# Editing an antibody Fv against ferredoxin

The target is ferredoxin: MANVENRVSENVEGEYYVDDQCIACGVCVGEAPDNFEMSGDYAYVFKQPENEDEREACESALNACPVDAIGNDG

The starting Fv, numbered sequentially along each chain (H: for heavy, L: for light, no prefix for the target), is: VH: EVQLVQSGAEVKKPGSSVKVSCKASGYIDTRFRIHWVRQAPGQSLEWIGYIRLDGGLIDYNQKFKNRATLTVDNPTNTAYMELSSLRSEDTAFYYCVNLRGDSDYWGQGTLVTVSS VL: DIQLTQSPSTLSASVGDRVTITCRASESTYEYGYNTLTWFQQKPGKAPKLLMYAGSKLGSGVPSRFSGSGSGTEFTLTISSLQPDDFATYYCQQIDYTFLSFGQGTKVEVK

Co-folded model of the target and the binder:
């Protein structure tokens, strides 16, 4: 559902990203605080997952996004 | 583009159950989320719960948790909302909806009338 | 649960009027949530149509005469010059995690 072509520019390169559908609800930062951060108007990935725990957290953030603005096909 | 098409209107007696279907078509994957909301005539919208079409995620408004059951039929991209122990206050339009940031896809609505 | 209260409940207006609708939340949104307030338009017999999301962003295909503002617990929807197509009922909504809360609606009627 997220579109890699519309990802926000602050995302670090890698598998996970936030696209421009983000509504700044902050749920993803709550689910994966080591990987997602708020930019004021939207969230973005500041660090790709470095271990299995962070990977599971990023999948939880993807699943919890109410507007499906998080992709894992980056 | 996505379309959500719901089953037709239902007239039910108090104490019975109703099962409303919502078929998703168009560009869909298994992570597609269907929210269910209802609207009593002349009233506001009320959230019932949501289910992902792969059946992997489900959640309910606590008000409905003991009476509502959300299910999916994966092969047909169809979600179902069943509401049991119906009473007159359950008379409403029931909608399925997929939320997006800049647009939403709504079903056409299903009127469920519970007549005493 | 967040309670959303809209004012006014009903508003009589003429084509060309500036219309302002207020939505007040009983508490601020989720801890990290900035602004999840959404505005919908609904006409009789039809499903709601998204107008505004994230408080101030226009929905797809929505005319620029619609604008939204506000933060925290108080939000407004403004129609700068009411058109005949704008006579409808308007709802605010917030997303608190996956939970959806709705205002009671504001009906905009022909004066």
């Amino acid at each position: 559902m997220a579109n890699v072509e519309n990802r926000v520019s602050e995302n670090v390169e890698g598998e996970y990203y936030v696209d421009d559908q983000c509504i700044a609800c902050g749920v993803c930062v709550g689910e994966a605080p080591d990987n997602f951060e708020m930019s004021g108007d939207y969230a973005y990935v500041f660090k790709q997952p470095e271990n299995e725990d962070e990977r599971e957290a990023c999948e939880s953030a993807l699943n919890a996004c109410p507007v499906d603005a998080i992709g894992n096909d980056g | 583009e996505v379309q959500l098409v719901q089953s037709g209107a239902e007239v039910k007696k108090p104490g019975s159950s109703v099962k409303v279907s919502c078929k998703a078509s168009g560009y869909i994957d298994t992570r597609f989320r269907i929210h269910w909301v209802r609207q009593a005539p002349g009233q506001s919208l009320e959230w019932i719960g949501y289910i992902r079409l792969d059946g992997g995620l489900i959640d309910y408004n606590q008000k409905f948790k003991n009476r509502a059951t959300l299910t999916v039929d994966n092969p047909t991209n169809t979600a179902y909302m069943e509401l049991s122990s119906l009473r007159s206050e359950d008379t409403a339009f029931y909608y399925c909806v997929n939320l997006r940031g800049d647009s939403d896809y709504w079903g056409q609505g299903t009127l469920v009338t519970v007549s005493s | 649960d967040i309670q959303l209260t809209q004012s006014p409940s009903t508003l009589s207006a003429s084509v060309g009027d500036r219309v302002t609708i207020t939505c007040r939340a009983s508490e601020s949104t989720y801890e990290y949530g900035y602004n999840t307030l959404t505005w919908f338009q609904q006409k009789p017999g039809k499903a709601p149509k998204l107008l505004m999301y994230a408080g101030s962003k226009l929905g797809s295909g929505v005319p620029s005469r619609f604008s939204g503002s506000g933060s925290g617990t108080e939000f407004t929807l403004t129609i700068s010059s009411l058109q005949p197509d704008d006579f409808a009922t308007y709802y605010c909504q917030q997303i608190d995690y996956t939970f959806l809360s709705f205002g009671q609606g504001t009906k905009v009627e022909v004066k």

All structures here are modelled, so every effect on binding is a prediction rather than a measurement.

## The heavy chain near target M1, Q21 and D41

With H:G101R, is binding to the target tightened or loosened?

Tightened, by the prediction. The CDR-H3 glycine only grazes Q21, I23 and V67, whereas arginine lies against Q21 and I23 and hydrogen-bonds to the backbone of C22 and D41. Its length and positive charge plausibly suit this acidic neighbourhood. The pose also shifts, bringing L:Y34 against C25, L:T98 against A64, and L:K57 into a salt bridge with D41. This candidate becomes the parent, the design on which further edits are made.

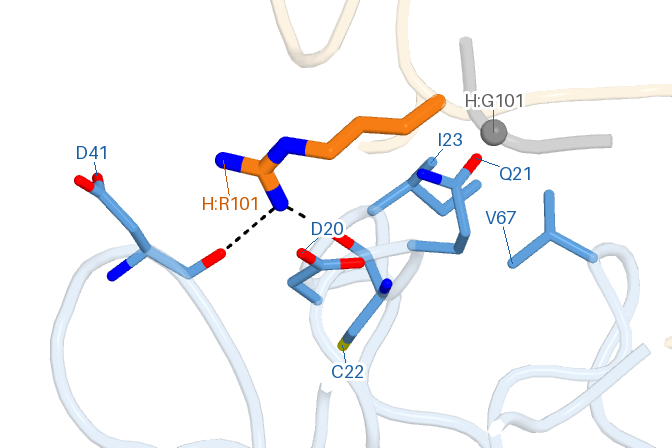
H:G101R is shown near Q21, C22, I23 and D41, with the old residue gray, the new one orange and the target's residues blue. Throughout, dashed lines are the polar contacts of just the one model drawn; the text goes by what most predictions agree on, which may be fewer bonds.

What would you expect H:D29F to do to binding strength, if anything?

Probably nothing, as the computed result is about level with the parent. Aspartate and phenylalanine both rest against M1 from this CDR-H1 position, and the ring finds no additional partner. The edit is not kept.

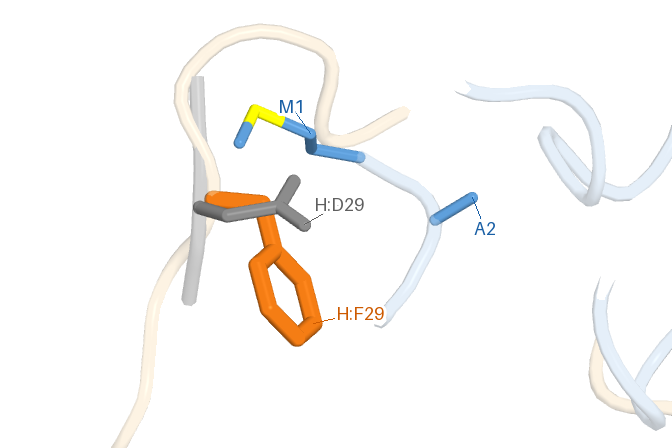
H:D29F is shown beside target M1 and A2.

Is a candidate with H:D29I, H:L57T and H:R101V likely to gain or lose affinity?

It is predicted to lose a great deal. In the parent, these positions touch M1, N63 and the patch around C22, respectively. The candidate cannot be placed reliably on the target, so its contacts are unknown. Valine's inability to supply arginine's side-chain hydrogen bonds is a reasonable suspect, but the three edits cannot be separated. The parent stays.

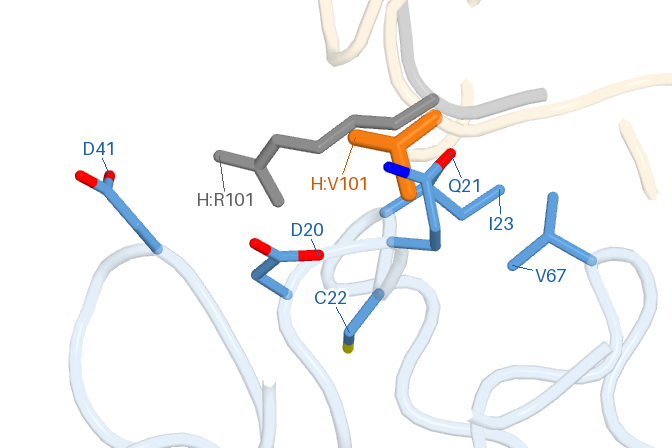
H:R101V is overlaid on the parent's pose near target Q21, C22, I23 and D41.

Do H:R101S, L:Y34F and L:K57N together push affinity up or down?

Far down, in the model, and again no trustworthy pose emerges. Serine lacks arginine's reach toward C22 and D41, asparagine cannot form lysine's salt bridge with D41, and the ring that lay against C25, G26 and M38 loses its hydroxyl. Removing two positive charges near D41 may be the main cost. None of the edits is kept.

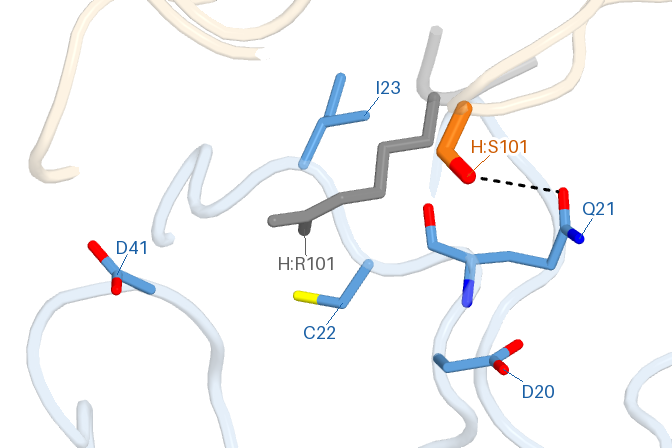
H:R101S is shown with target D20 through I23 and D41.

## CDR-L1 and CDR-H1, facing target A24 and D68

Compared with the parent, does the candidate with H:I28T and L:Y34Q bind better?

Yes, predicted binding improves. Heavy position 28 makes no lasting target contact in either form. At light position 34, tyrosine's packing against C25, G26 and M38 gives way to glutamine resting on A24, with a hydrogen bond between their backbones. L:Y32 also gains contact with V29, L:T36 meets I23, and L:Y97 hydrogen-bonds to E31. The slimmer side chain may let the loop settle better, though its effect is not isolated. Both edits carry forward.

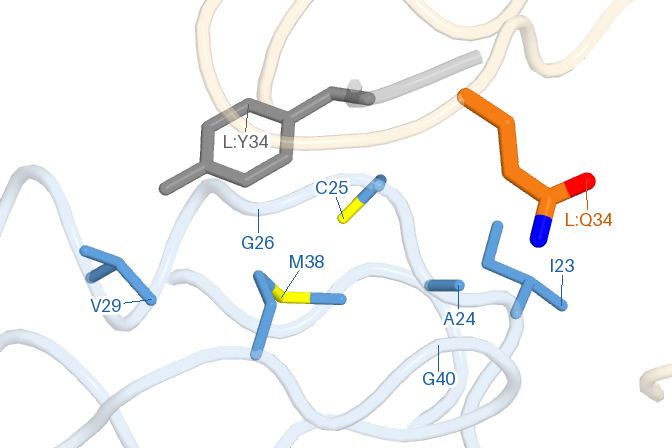
L:Y34Q is shown among target A24, C25, G26, M38 and G40.

With H:R33A and H:R101K, does binding tighten or loosen?

It is predicted to loosen sharply. Alanine gives up the salt bridge to D68 and the hydrogen bond to the N63 backbone, although its own backbone bonds to D68. Lysine still lies against Q21 and I23 but loses Y42 and the hydrogen bonds to Q21 and C22. H:Y50 picks up bonds to the N63 and C65 backbone, while L:Y97 lets go of E31. Charge alone may not replace arginine at 101, but either edit could explain the drop. Both are discarded.

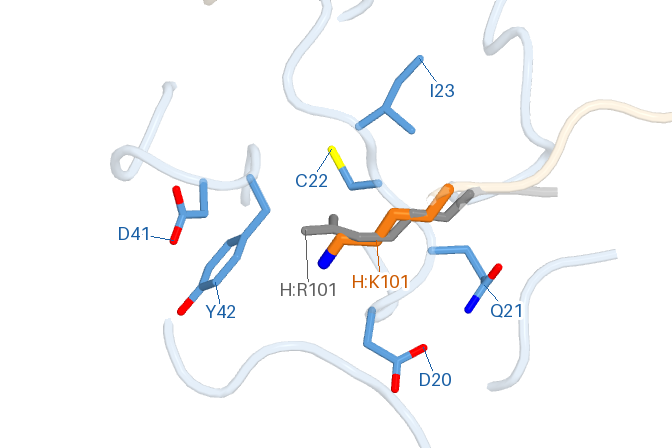
H:R101K is shown near target Q21, C22, I23 and Y42.

What should H:D29S with H:R33K do to the strength of binding?

Weaken it, according to the model. Serine touches M1 as aspartate does. Lysine keeps the D68 salt bridge and the bond to the N63 backbone, and adds hydrogen bonds with C65 and D68, while losing arginine's packing against D68. Other heavy-chain residues gain contacts too, so the contacts do not readily explain the decline. The parent is unchanged.

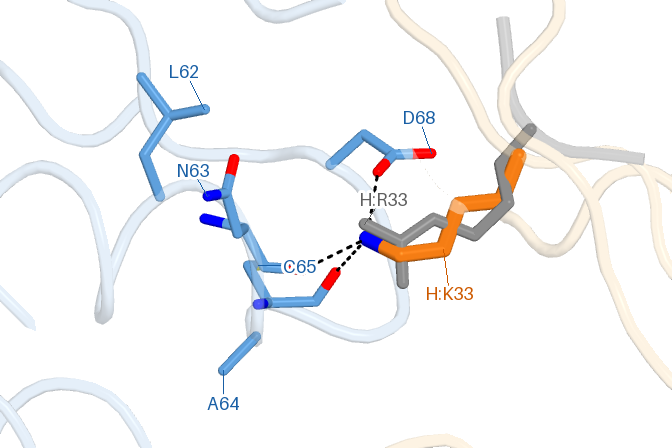
H:R33K is shown beside target N63, C65 and D68.

Is H:D29S paired with L:T98S likely to gain or lose affinity?

The pair is predicted to gain. H:S29 retains the contact with M1, while in CDR-L3 threonine's packing against A64 is replaced by serine just brushing P66. These contacts offer no clear reason for the improvement. Since H:D29S occurs in both this candidate and the previous one, H:R33K looks the likelier cause of that earlier decline. H:D29S and L:T98S join the parent.

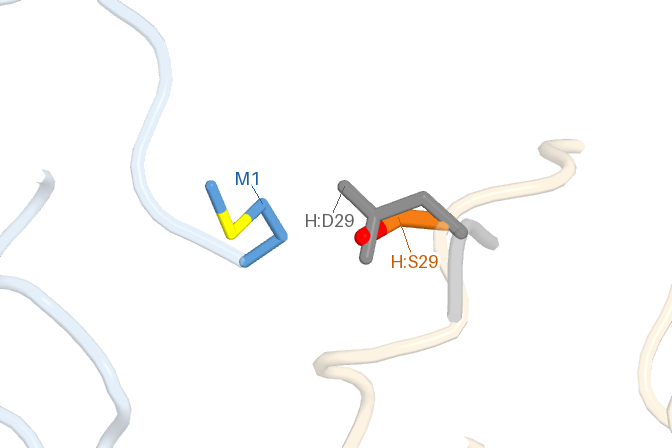
H:D29S is shown next to target M1.

## The light chain along target A24 to G30

Does L:Q34F push the binder's affinity up or down?

Down, by the prediction. In this parent, glutamine sits against A24, shares a backbone hydrogen bond with it, and also bonds to the backbone of G40. Phenylalanine exchanges all of this for contact with M38. Together with the earlier tyrosine replacement, this suggests that a flexible polar side chain fits here better than a ring. Glutamine stays.

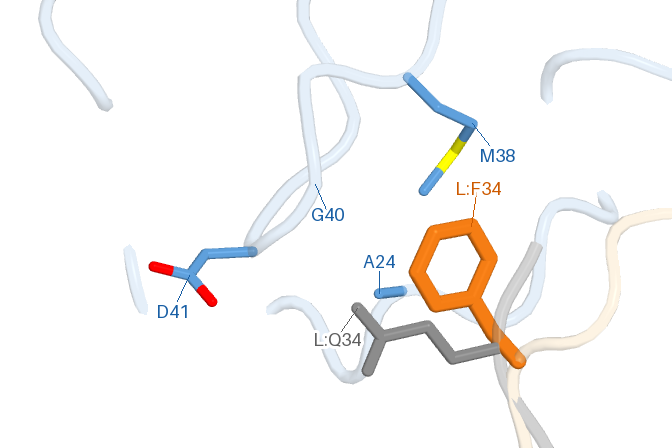
L:Q34F is shown with target A24, M38, G40 and D41.

Is binding tightened or loosened by L:Y32V?

Loosened, in the model. Tyrosine covers G26, V29 and G30, where the glycines leave room for a flat ring to approach the backbone. Valine makes no stable target contact, probably because it is too short. A new hydrogen bond from H:R100 to Q21 apparently does not compensate, and the parent keeps its tyrosine.

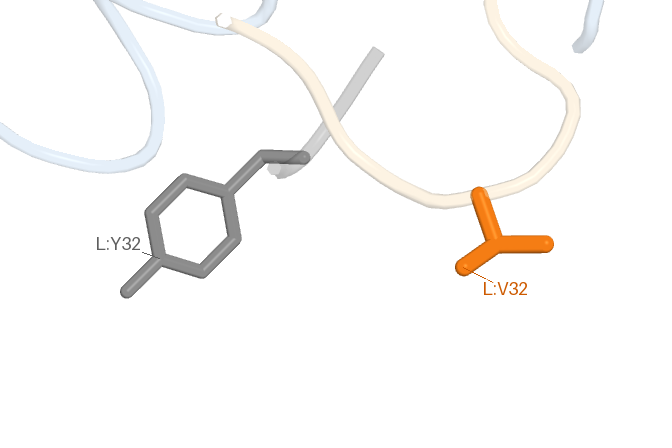
L:Y32V is shown with the parent overlaid on the candidate's pose, and no target residue near enough to draw.

What would you expect L:E31Y, L:G55V and L:D96Y to do to binding?

They are predicted to strengthen it. None of the original residues touches the target consistently, and of the replacements only L:Y31 does, lying against G26 and V27. L:Y32 gives up G26, and L:Q34 trades its hydrogen bonds with A24 and G40 for packing against C25 and M38, so those bonds seem dispensable. The new ring contact may help, as may removing two negative charges opposite an acidic target, but no single edit can take the credit. All three carry forward.

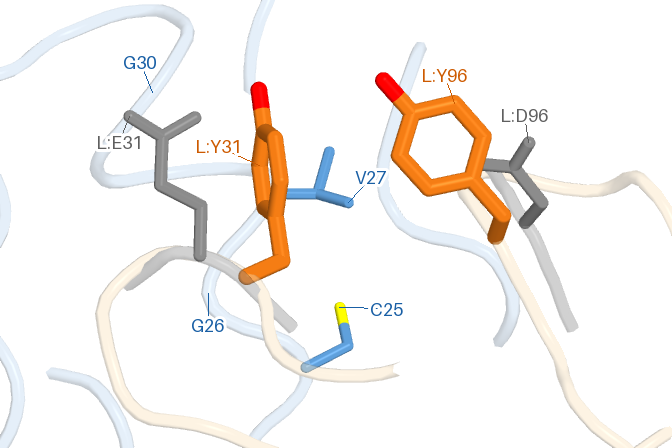
L:E31Y and L:D96Y are shown with target C25, G26, V27 and G30.

## The heavy-chain loops and their light-chain neighbours

Are H:D102G and L:T29I likely to change binding strength?

Probably not, since modelled binding is about the same. Neither position holds a target contact before or after. Nearby, L:Y32 moves from V29 to G26 and V27, L:Y31 loses G26, and L:Q34 loses M38. Removing a negative charge thus seems to be no guarantee of a gain. The parent stays.

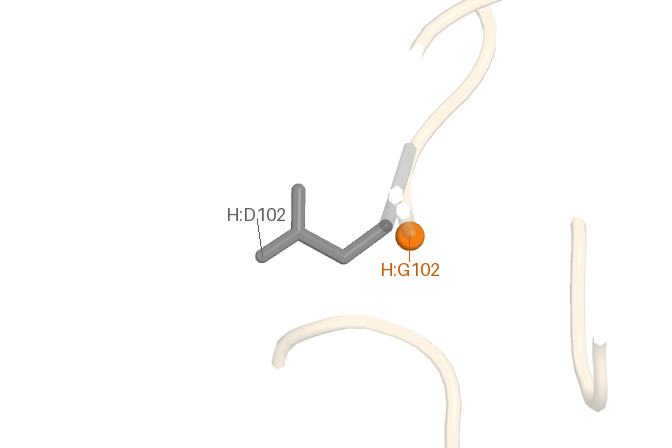
H:D102G is shown with no target residue close enough to draw.

Is the H:R101H candidate likely to gain or lose affinity?

It is expected to lose heavily. Arginine lies against Q21, C22, I23 and Y42 and hydrogen-bonds to the backbone of C22 and D41. Histidine retains only the contacts with Q21, including a bond from its own backbone. H:R31 also loses its bond to N72, and H:R33 its bond to C65. This lone edit isolates position 101, where a shorter, mostly neutral side chain apparently cannot span the site. Arginine stays.

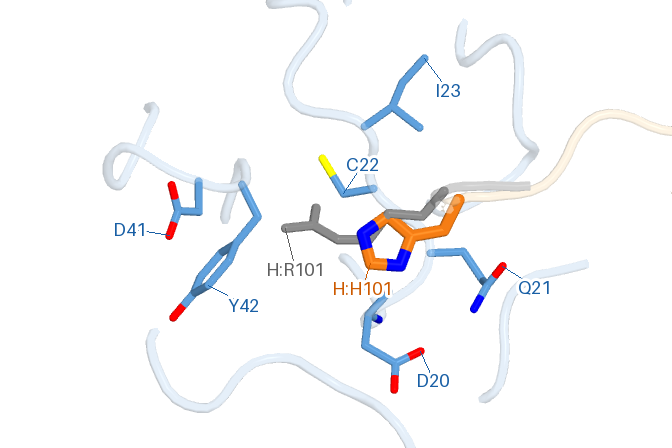
H:R101H is shown among target Q21, C22, I23, D41 and Y42.

Do H:F32Y and H:L53N move affinity up or down?

In neither direction, the prediction suggests. Either ring at position 32 only skims D68, and position 53 has no regular partner with either side chain. H:R33 gains contact with P66, while H:S29 loses M1 and H:R31 loses target L62 and N72, hinting that those outer contacts contribute little. The edits are not retained.

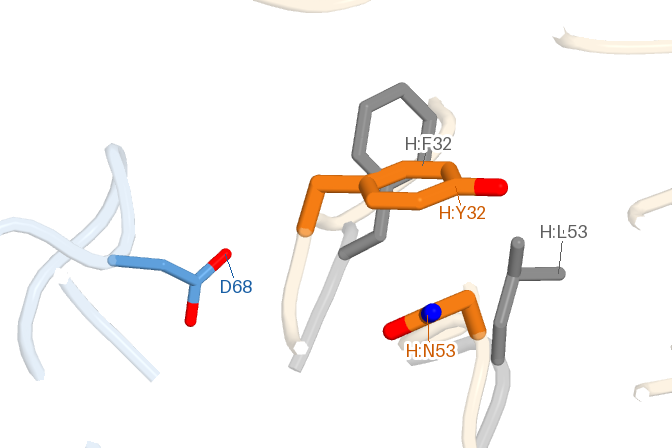
H:F32Y and H:L53N are shown with target D68.

Set against the parent, does the version with H:R31L and L:Y97E have improved binding?

No, predicted binding declines steeply. Leucine loses arginine's contacts with target L62 and N72 and merely grazes M1 and D68. Tyrosine rests against V27, E31 and A64 and hydrogen-bonds to E31, whereas glutamate holds none of these and may be repelled by E31. The previous candidate sheds the H:R31 contacts at no evident cost, which points toward L:Y97E without proving it responsible. Neither edit is kept.

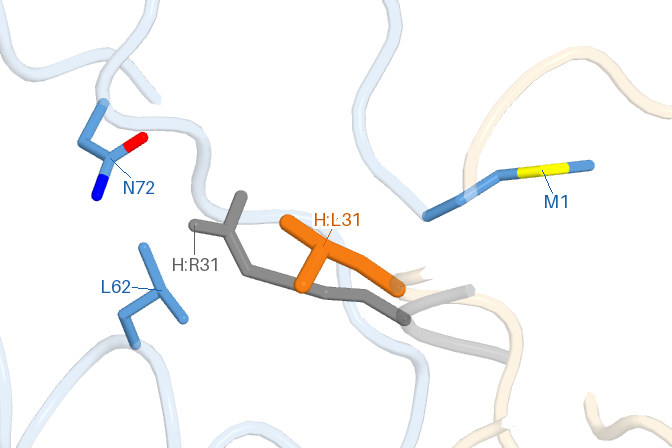
H:R31L is shown near target M1, L62 and N72.

## The interface as a whole

The best design carries H:I28T, H:D29S, H:G101R, L:E31Y, L:Y34Q, L:G55V, L:D96Y and L:T98S, and is predicted to bind far better than the start.

Its sequence is: VH: EVQLVQSGAEVKKPGSSVKVSCKASGYTSTRFRIHWVRQAPGQSLEWIGYIRLDGGLIDYNQKFKNRATLTVDNPTNTAYMELSSLRSEDTAFYYCVNLRRDSDYWGQGTLVTVSS VL: DIQLTQSPSTLSASVGDRVTITCRASESTYYYGQNTLTWFQQKPGKAPKLLMYAVSKLGSGVPSRFSGSGSGTEFTLTISSLQPDDFATYYCQQIYYSFLSFGQGTKVEVK

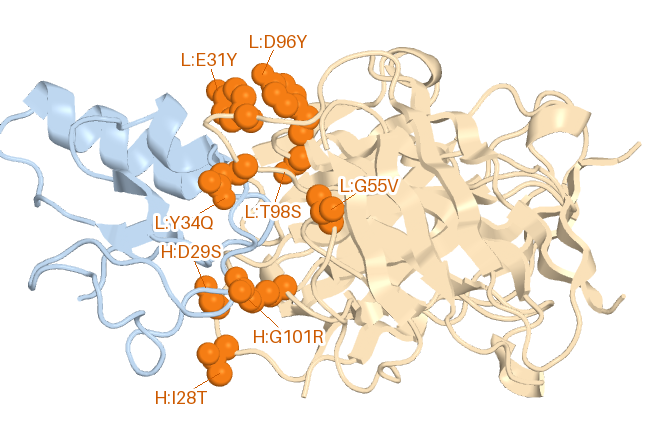
The final complex is shown with ferredoxin pale blue, the binder pale orange and the side chains that differ from the start as orange spheres.

What does ferredoxin want from a binder?

The predictions most clearly favor arginine at H:101, long enough to lie along target Q21 to I23 and bond to the backbone of C22 and D41. With less certainty, because the evidence comes from combined edits, they favor H:R33 opposite D68 and L:K57 opposite D41.

Along target G26 to E31, they favor aromatic side chains: L:Y32 on the evidence of a single edit, and L:Y31 and L:Y97 on that of grouped ones. Beside A24, they prefer glutamine to a ring at L:34. H:29 appears tolerant, touching M1 as aspartate, serine or phenylalanine.

The predictions argue against replacing H:R101 or H:R33, even with lysine, against shortening L:Y32, and against placing an acidic side chain opposite target E31.